Engineer: The binder covers a surface of short helical stretches, loops and a few strand residues on a Flavobacterium acetyltransferase (GNAT) domain-containing protein.

The target sequence is: MNNLSPFPANLHCAPVSATEVIPIRHAVLRQGKPVASCYFQGDDAATTQHWGAFENGLLIGVASVYAVARPDAPDAREYQLRGMAILPEHQGKSIGKELVAALENAVKAKGMERIWCNARTGAVPFYQRLGYGCEGNEFEIPEVGPHWRMVKTL

The starting minibinder, 67 residues long, is: QPLSYEEEAFRFLNSPKAIEYLKILSKLVDAGWSDERIARFFIEKLGITKEQLEALRKTLKKNNQDQ

Here is the predicted structure of the unmutated complex.
Amino acid sequence: MNNLSPFPANLHCAPVSATEVIPIRHAVLRQGKPVASCYFQGDDAATTQHWGAFENGLLIGVASVYAVARPDAPDAREYQLRGMAILPEHQGKSIGKELVAALENAVKAKGMERIWCNARTGAVPFYQRLGYGCEGNEFEIPEVGPHWRMVKTL
Amino acid sequence: QPLSYEEEAFRFLNSPKAIEYLKILSKLVDAGWSDERIARFFIEKLGITKEQLEALRKTLKKNNQDQ
């Protein structure tokens, strides 16, 4: 009997280019929208990091971190996490957890004290399991929906 | 029938060059260029219409508002 391997696929997280995140953002975050909707301000800044999750060598998820403090704490030593996107057929496999862990380690290594994000309300449990806490109140982003600011001390 | 403004904007924003234009726009904004100076550059040097530039500006603004 020759079954497919029962073991988890080889998961590897590594830095990726600003160009490489675009197709994954398009497929997951901007489906049906023009490709230009996938470019975020700051994507080409020297301080920005883009991270990818690779399963058996194939890029299946991305996330980005920006040297951008929360608006009400502009001098804080922190990074903003944006563009978290895992291909649908690979969701639910702890890939997001591994990807966020990798980028948190890199941001911590730069001497930063915190990571924050504006998470859709439905994603709050995912970030809570990773040690993020809700800050302030739920707010609406027009045409996108309800969100929470989420913060983690590194 | 000619394309609607919305259809033309979608085709432009979905073209391979649209991200290149957004990178240029972002860089010029960060460099402190006025809206008028940016518009003159895009229109005169890059051949972008006023409508296309407005589509790029709206897109970048929206892109920065969500996760």
């Amino acid at each position: 009997m020759n079954n497919l391997s029962p073991f988890p696929a080889n998961l590897h997280c590594a830095p990726v280019s600003a160009t490489e995140v675009i197709p994954i953002r398009h497929a997951v975050l901007r489906q049906g929208k023009p490709v230009a909707s996938c470019y975020f301000q700051g994507d080409d800044a020297a301080t920005t990091q883009h991270w990818g999750a690779f399963e058996n060598g194939l890029l299946i998820g991305v996330a980005s971190v920006y040297a951008v403090a929360r608006p009400d704490a502009p001098d804080a030593r922190e990074y903003q996490l944006r563009g978290m996107a895992i291909l649908p057929e690979h969701q639910g496999k702890s890939i997001g957890k591994e990807l966020v862990a990798a980028l948190e380690n890199a941001v911590k290594a730069k001497g930063m004290e915190r990571i924050w994000c504006n998470a859709r309300t439905g994603a709050v449990p995912f970030y809570q399991r990773l040690g993020y806490g809700c800050e302030g109140n739920e707010f609406e982003i027009p045409e996108v929906g309800p969100h929470w600011r989420m913060v983690k001390t590194l | 029938q000619p394309l609607s403004y919305e259809e033309e904007a979608f085709r432009f924003l979905n073209s391979p060059k649209a991200i290149e234009y957004l990178k240029i726009l972002s860089k010029l904004v960060d460099a402190g260029w006025s809206d008028e100076r940016i518009a003159r550059f895009f229109i005169e040097k890059l051949g972008i219409t006023k409508e296309q530039l407005e589509a790029l500006r709206k897109t970048l603004k929206k892109n920065n508002q969500d996760q």

How do they meet?

Analyst: Binder helices 1, 2 and 4 lie against the target stretch from K33 to D44, and the binder's tail reaches target R30 and R82. Every structure and binding effect here is inferred by computation, not measured.

Engineer: The first step is D30→E in binder helix 2, where the aspartate hydrogen-bonds to target Q41. Does it reduce affinity?

Analyst: No, predicted affinity stays about the same. E30 makes that bond too, so the site seems to tolerate a longer acid. The parent sequence, meaning the best design so far, is unchanged.

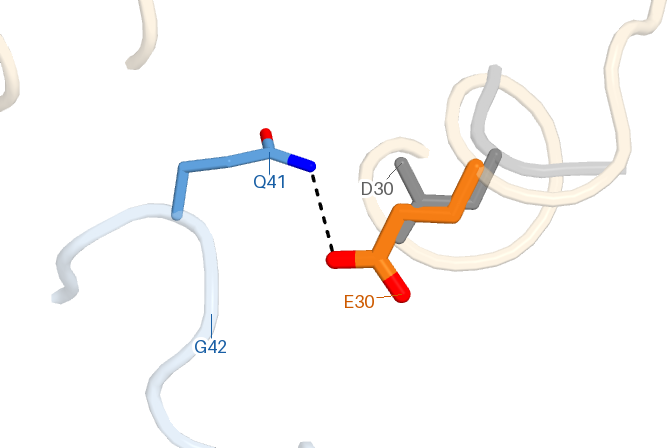
D30→E beside target Q41 and G42, with the old side chain in gray, the new one in orange and target residues in blue. These views use one predicted model apiece and draw its polar contacts as dashes; the text counts only contacts that most of the models share.

Engineer: Binder L53, in helix 4, has no lasting contact with the target. How does L53→V change binding?

Analyst: It boosts predicted binding, and V53 enters the parent sequence. Valine makes no lasting contact either, and binder I19 loses its contact with target I22, so the interface doesn't explain the gain.

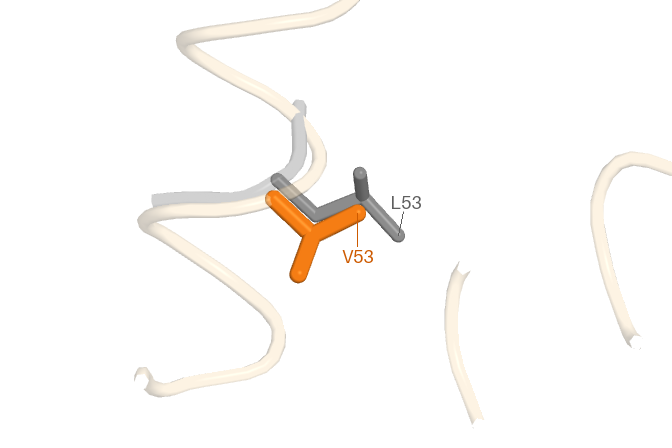
L53→V, with no target residue near enough to draw.

Engineer: Binder K23, in helix 2, rests against target Y39. Briefly, K23→R and binding?

Analyst: Essentially no predicted effect, so lysine stays. Arginine still meets Y39 and adds a hydrogen bond to target T19 and a salt bridge to target D44. The cost of stripping water from these polar groups may offset the new bonds.

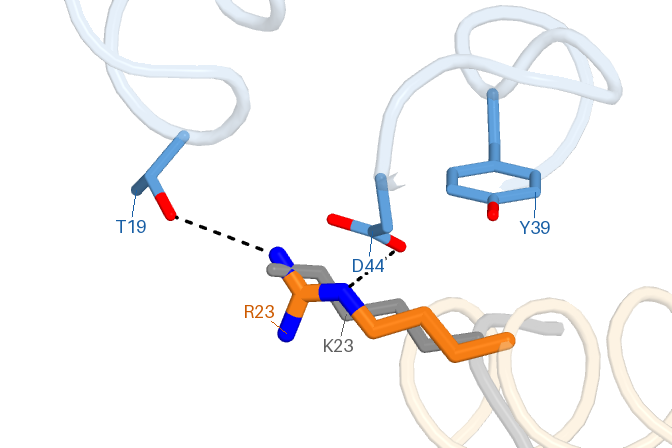
K23→R with target T19, Y39 and D44.

Engineer: In the binder's tail, D66 forms a salt bridge with target R30, lies against R30 and V144, and hydrogen-bonds to R82 through its backbone. Is D66→N likely to gain or lose affinity?

Analyst: Likely neither; predicted affinity holds, and the parent sequence keeps D66. The neutral amide gives up the salt bridge but preserves the packing and backbone bond, suggesting that the charge adds little. Elsewhere, binder K62 is no longer near target K33, and binder Q67 leaves target R120.

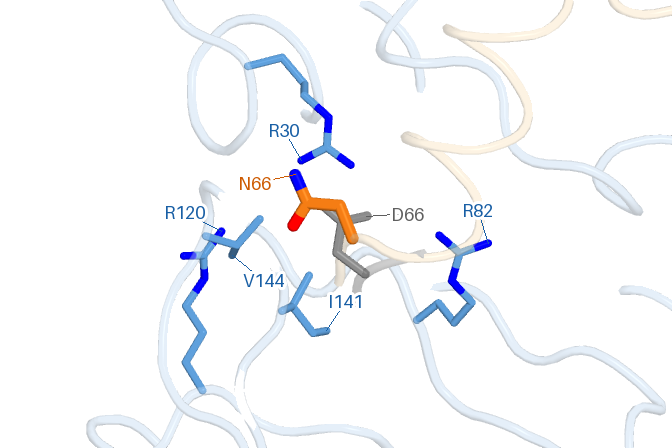
D66→N with target R30, R82, R120, I141 and V144.

Engineer: Take K23→L with K62→R. Binder K23 touches target Y39, while K62, in helix 4, pairs with target E143 but sits near the similarly charged target K33. Would the binder bind better or worse?

Analyst: Worse, by prediction, so neither is kept. L23 trades Y39 for target D44, and R62 retains the E143 salt bridge. Binder I19 regains target I22, while Q67 loses target R120. A hydrocarbon beside an acid may be a poor match, but the two mutations aren't separated.

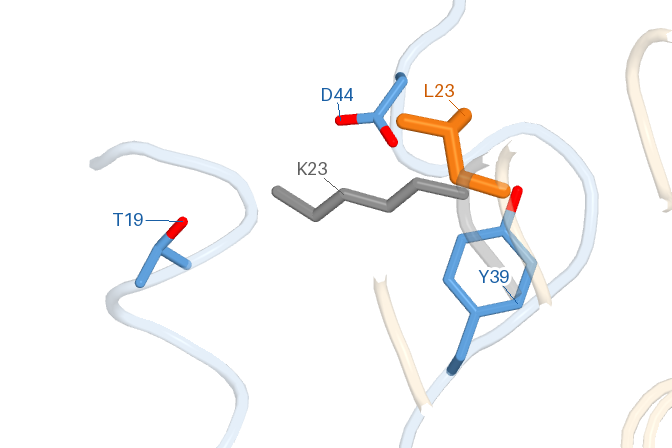
K23→L with target T19, Y39 and D44.

Engineer: Binder N63, in helix 4, hydrogen-bonds to the target backbone at A36, S37 and Y39, nestles against S37 and F40, and bonds to R82 through its own backbone. Compared with the parent sequence, does N63→Q improve binding?

Analyst: No, predicted binding declines sharply, and N63 stays. Glutamine keeps the S37, F40 and R82 contacts and adds a bond to target R30, but loses the bonds to A36 and Y39. Binder N64 also loses its bond to the backbone of target Q41, and binder T59 shifts from A36 to S37. One extra methylene probably carries the amide past its backbone partners.

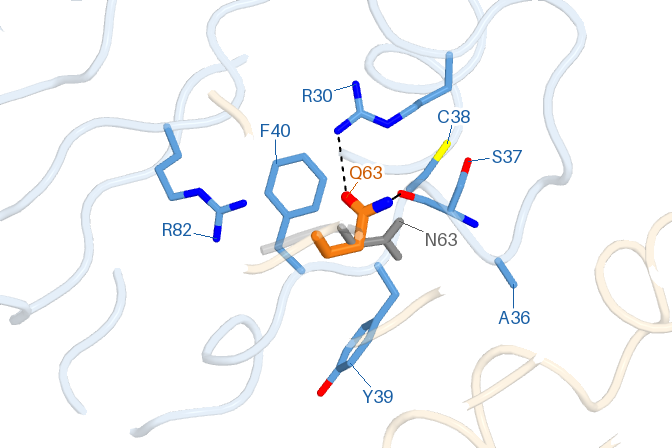
N63→Q with target R30, A36 through F40, and R82.

Engineer: Now N14→W with S26→Y. Binder N14, in helix 1, touches target P34 and hydrogen-bonds to the V35 backbone. Binder S26, in helix 2, touches target Y39 and hydrogen-bonds to Q41. Does the pair reduce affinity?

Analyst: Yes, it greatly reduces predicted affinity and is dropped. W14 spreads over target H26, K33, P34 and V35 without the hydrogen bond. Y26 covers target Y39 through Q41 and bonds to the backbone there. The tail gains polar contacts with target R120 and Y127, but binder L13 loses target A36, backbone bond included, and binder L22 loses Y39. Either bulky ring may push its neighbours out of place.

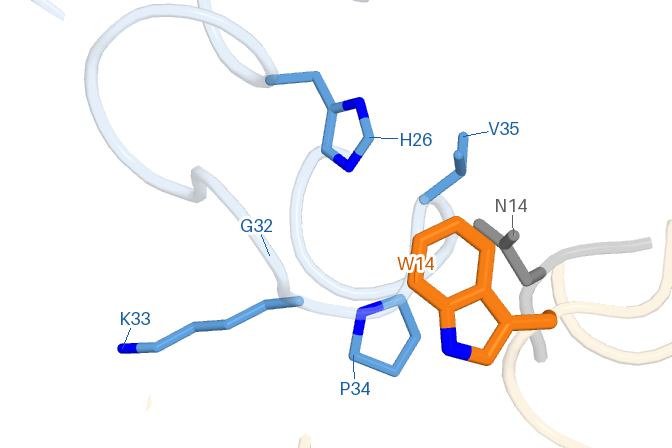
N14→W with target H26 and G32 through V35.

Engineer: In binder helix 2, A18 grazes target A36, and K23 lies against target Y39. How does A18→S together with K23→R change binding?

Analyst: It boosts modelled binding, and both join the parent sequence. S18 only brushes target V35 and A36, R23 again engages target T19, Y39 and D44, and binder Q67 leaves target R120. Since K23→R alone is neutral on the same parent sequence, serine appears to matter, by itself or with arginine. Its faint contacts don't show why.

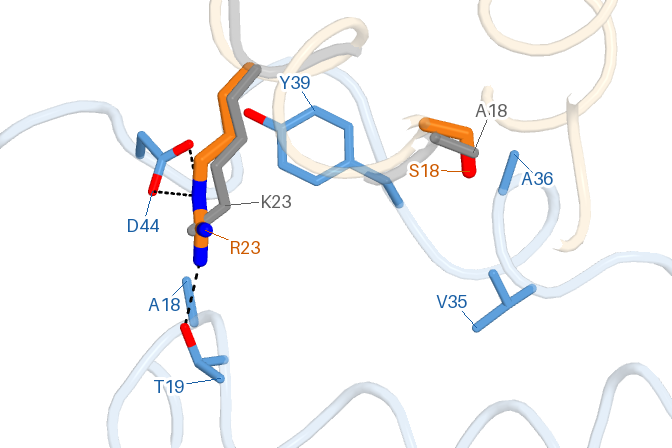
A18→S and K23→R with target A18, T19, V35, A36, Y39 and D44.

Engineer: Binder L22, in helix 2, sits on target A36 and Y39. The binder's terminal Q67 touches target N118 and hydrogen-bonds to the L81 backbone. Briefly, L22→F plus Q67→F and binding?

Analyst: They severely impair predicted binding and aren't kept. The binder can't be placed reliably on the target, so there are no new contacts to interpret, and neither phenylalanine can be singled out.

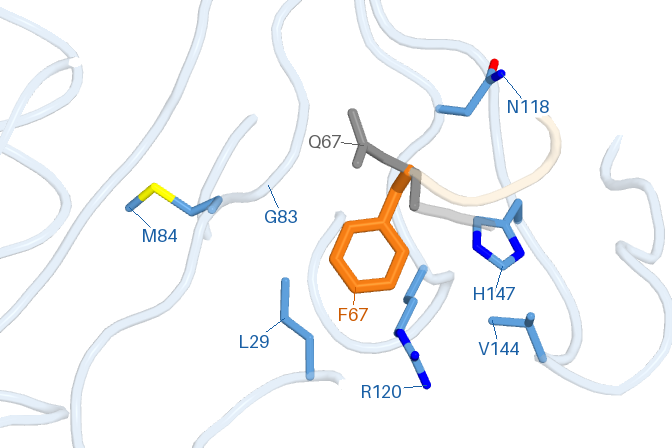
Q67→F with target L29, G83, M84, N118, R120, V144 and H147.

Engineer: This step pairs A39→E with D66→N. Binder A39, in helix 3, has no stable target contact, while D66 meets target R30, R82 and V144. Is a gain or a loss of affinity likely?

Analyst: Likely neither; computed affinity holds, and the parent sequence stands. E39 finds no stable partner, and N66 keeps touching those target residues without the salt bridge. Again, that charge looks dispensable.

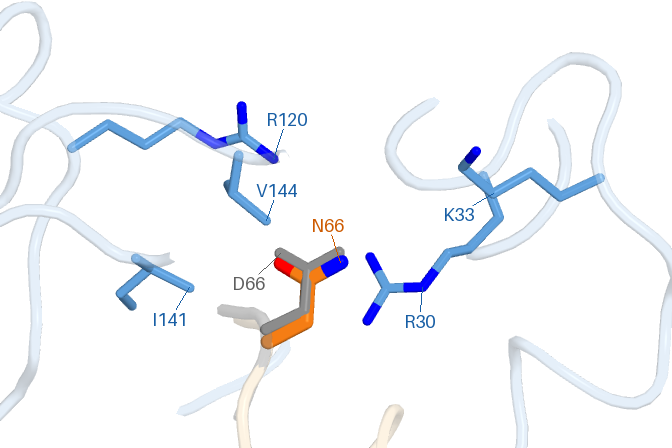
D66→N with target R30, K33, R120, I141 and V144.

Engineer: Consider L13→Y, V29→I and Q67→M. Binder L13, in helix 1, lies on target P34 and A36, with a backbone-to-backbone hydrogen bond to A36. Binder V29, in helix 2, skims target Q41, and Q67 contacts target L81 and N118. Better or worse?

Analyst: Far worse, according to the prediction, so all are discarded. Y13 keeps only P34, while binder F10 comes off target K33 and P34, and binder N14 off P34. I29 still skims Q41, and M67 loses the L81 bond, just brushing target R30, R82 and N118. Helix 2 gains contacts with target A36, G42 and D44. Tyrosine may unseat helix 1, though the other mutations could contribute.

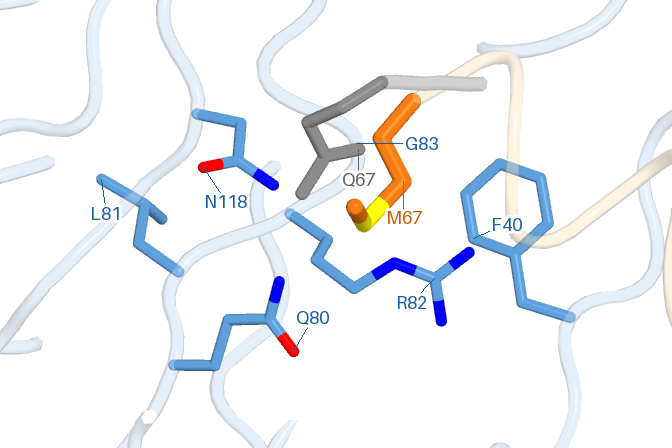
Q67→M with target F40, Q80 through G83, and N118.

Engineer: Next come E8→Q, S15→D and S26→V. Binder E8, in helix 1, has no persistent target contact, and S15, in the following loop, grazes target V35. S26 touches target Y39 and hydrogen-bonds to Q41. Is binding improved over the parent sequence?

Analyst: Yes, predicted binding improves, and all three carry forward. Q8 still has no persistent contact, D15 still grazes V35, and V26 rests on Q41 without the hydrogen bonds. A compact nonpolar group may suit position 26, but the contacts don't clearly explain the gain, and no mutation is isolated.

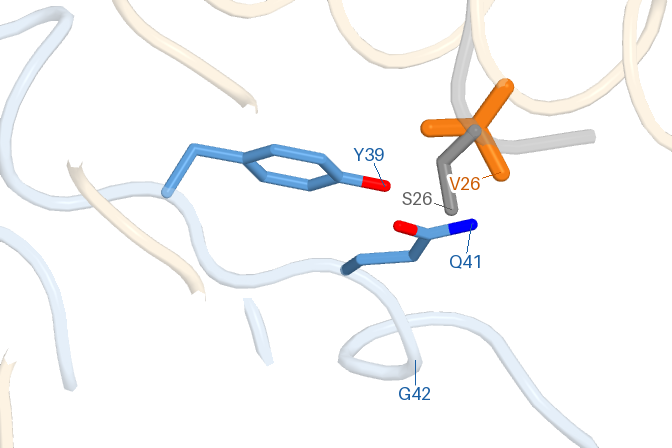
S26→V with target Y39, Q41 and G42.

Engineer: Binder L22 lies against target A36 and Y39. Does L22→M reduce affinity?

Analyst: No, expected affinity is about level, and leucine stays. M22 keeps Y39 but not A36, and binder N64 loses its bond to the target Q41 backbone. Binder V26 and T59 pick up target Y39 and S37 respectively, which may compensate.

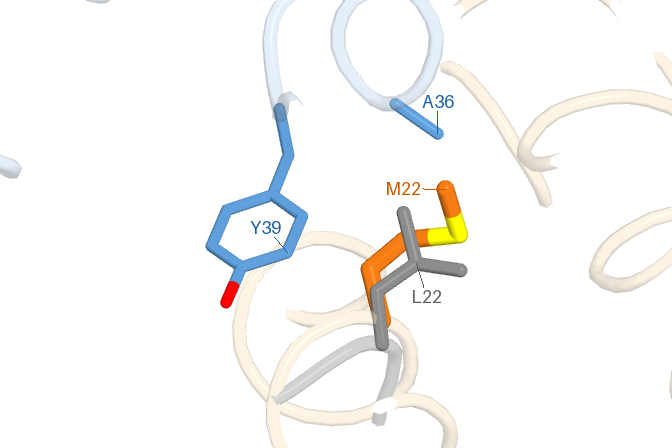
L22→M with target A36 and Y39.

Engineer: Binder L13 covers target P34 and A36 and shares a backbone hydrogen bond with A36. What does L13→I do to binding?

Analyst: It erodes predicted binding heavily, so L13 remains. I13 touches only P34. Binder F10 loses target K33 and P34, and N14 loses its bond to target V35, although binder I19 and V26 gain target A36 and Y39 respectively. Isoleucine matches leucine in size but branches next to the backbone, so shape probably matters. Tyrosine here also lacks the A36 contacts, consistent with a close fit for leucine.

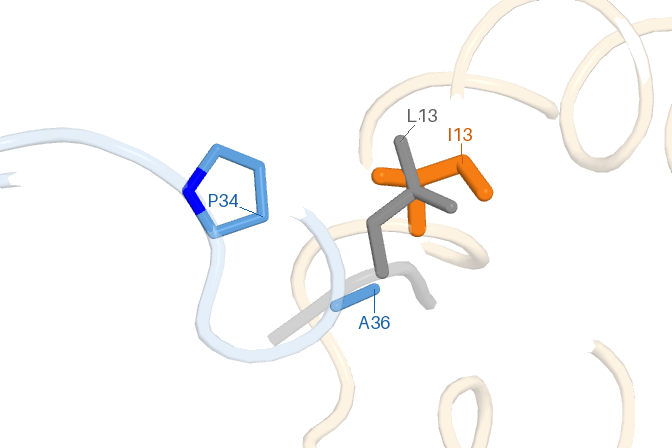
L13→I with target P34 and A36.

Engineer: Binder N14 touches target P34 and bonds to the backbone of V35, which binder D15 grazes. Briefly, N14→S with D15→F and binding?

Analyst: The pair strongly impairs modelled binding and is set aside. S14 has no lasting target contact, and F15 merely brushes V35. Serine is plausibly too short for asparagine's hydrogen bond, though phenylalanine may share the blame.

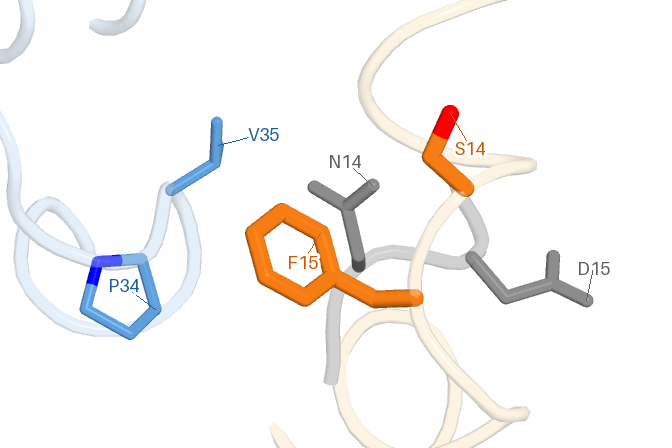
N14→S and D15→F with target P34 and V35, the old binder laid onto the new pose.

Engineer: Take N14→K, P16→G and L60→I. Binder N14 contacts target P34 and the V35 backbone, P16 in helix 2 skims target V35, and L60 in helix 4 sits on target Y39 and Q41. Is this variant likely to gain or lose affinity?

Analyst: It is predicted to lose a great deal, so the parent sequence stands. K14 only grazes P34 and V35, without the hydrogen bond, and binder F10 leaves target K33. G16 and I60 keep their predecessors' contacts. The missing bond is a plausible cause, but glycine could also loosen the helix.

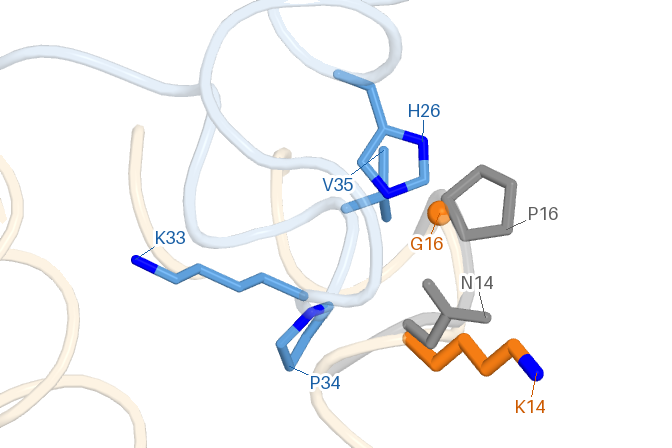
N14→K and P16→G with target H26, K33, P34 and V35.

Engineer: Which design is best overall?

Analyst: The one carrying E8→Q, S15→D, A18→S, K23→R, S26→V and L53→V. It is predicted to bind far better than the start, with a confidently modelled interface.

Its sequence is: QPLSYEEQAFRFLNDPKSIEYLRILVKLVDAGWSDERIARFFIEKLGITKEQVEALRKTLKKNNQDQ

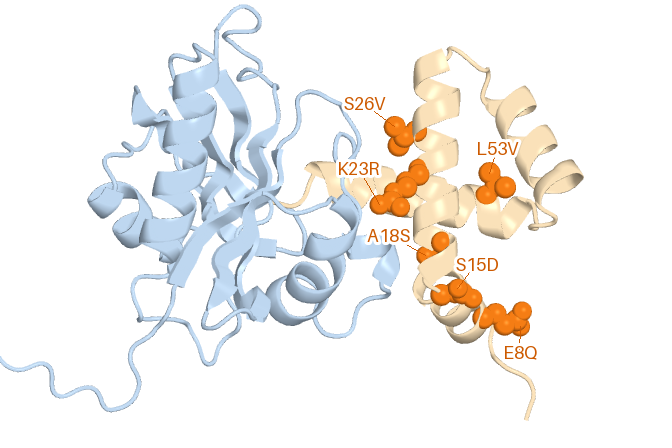
The whole final complex, with the target in pale blue, the binder in pale orange and side chains that differ from the start as orange spheres.

Engineer: What does this target want from a binder?

Analyst: The predictions favor a precise fit to the target backbone from V35 to Q41. The clearest preferences are binder N63, whose short amide bonds to that backbone, and L13, which fits over target P34 and A36. Even a close chemical relative is costly at either position. Asparagine also looks preferable at binder position 14, though its replacements all come with other mutations.

Around these, the favored design puts nonpolar F10 on target K33 and P34, and I19, L22, V26 and L60 across target V35, A36, Y39 and Q41. Binder N64 hydrogen-bonds to Q41, while R23, K62 and D66 pair with target D44, E143 and R30 respectively. Salt bridges seem secondary, since adding the one at 23 or removing the one at 66 changes little alone. The mutations carried forward are worth keeping, even though contacts don't account for their predicted benefit.

The predictions argue against lengthening N63, reshaping L13 or giving up the backbone bonds they make. They also counsel caution with new aromatic rings: every combination containing one fares far worse, even when it touches more of the target.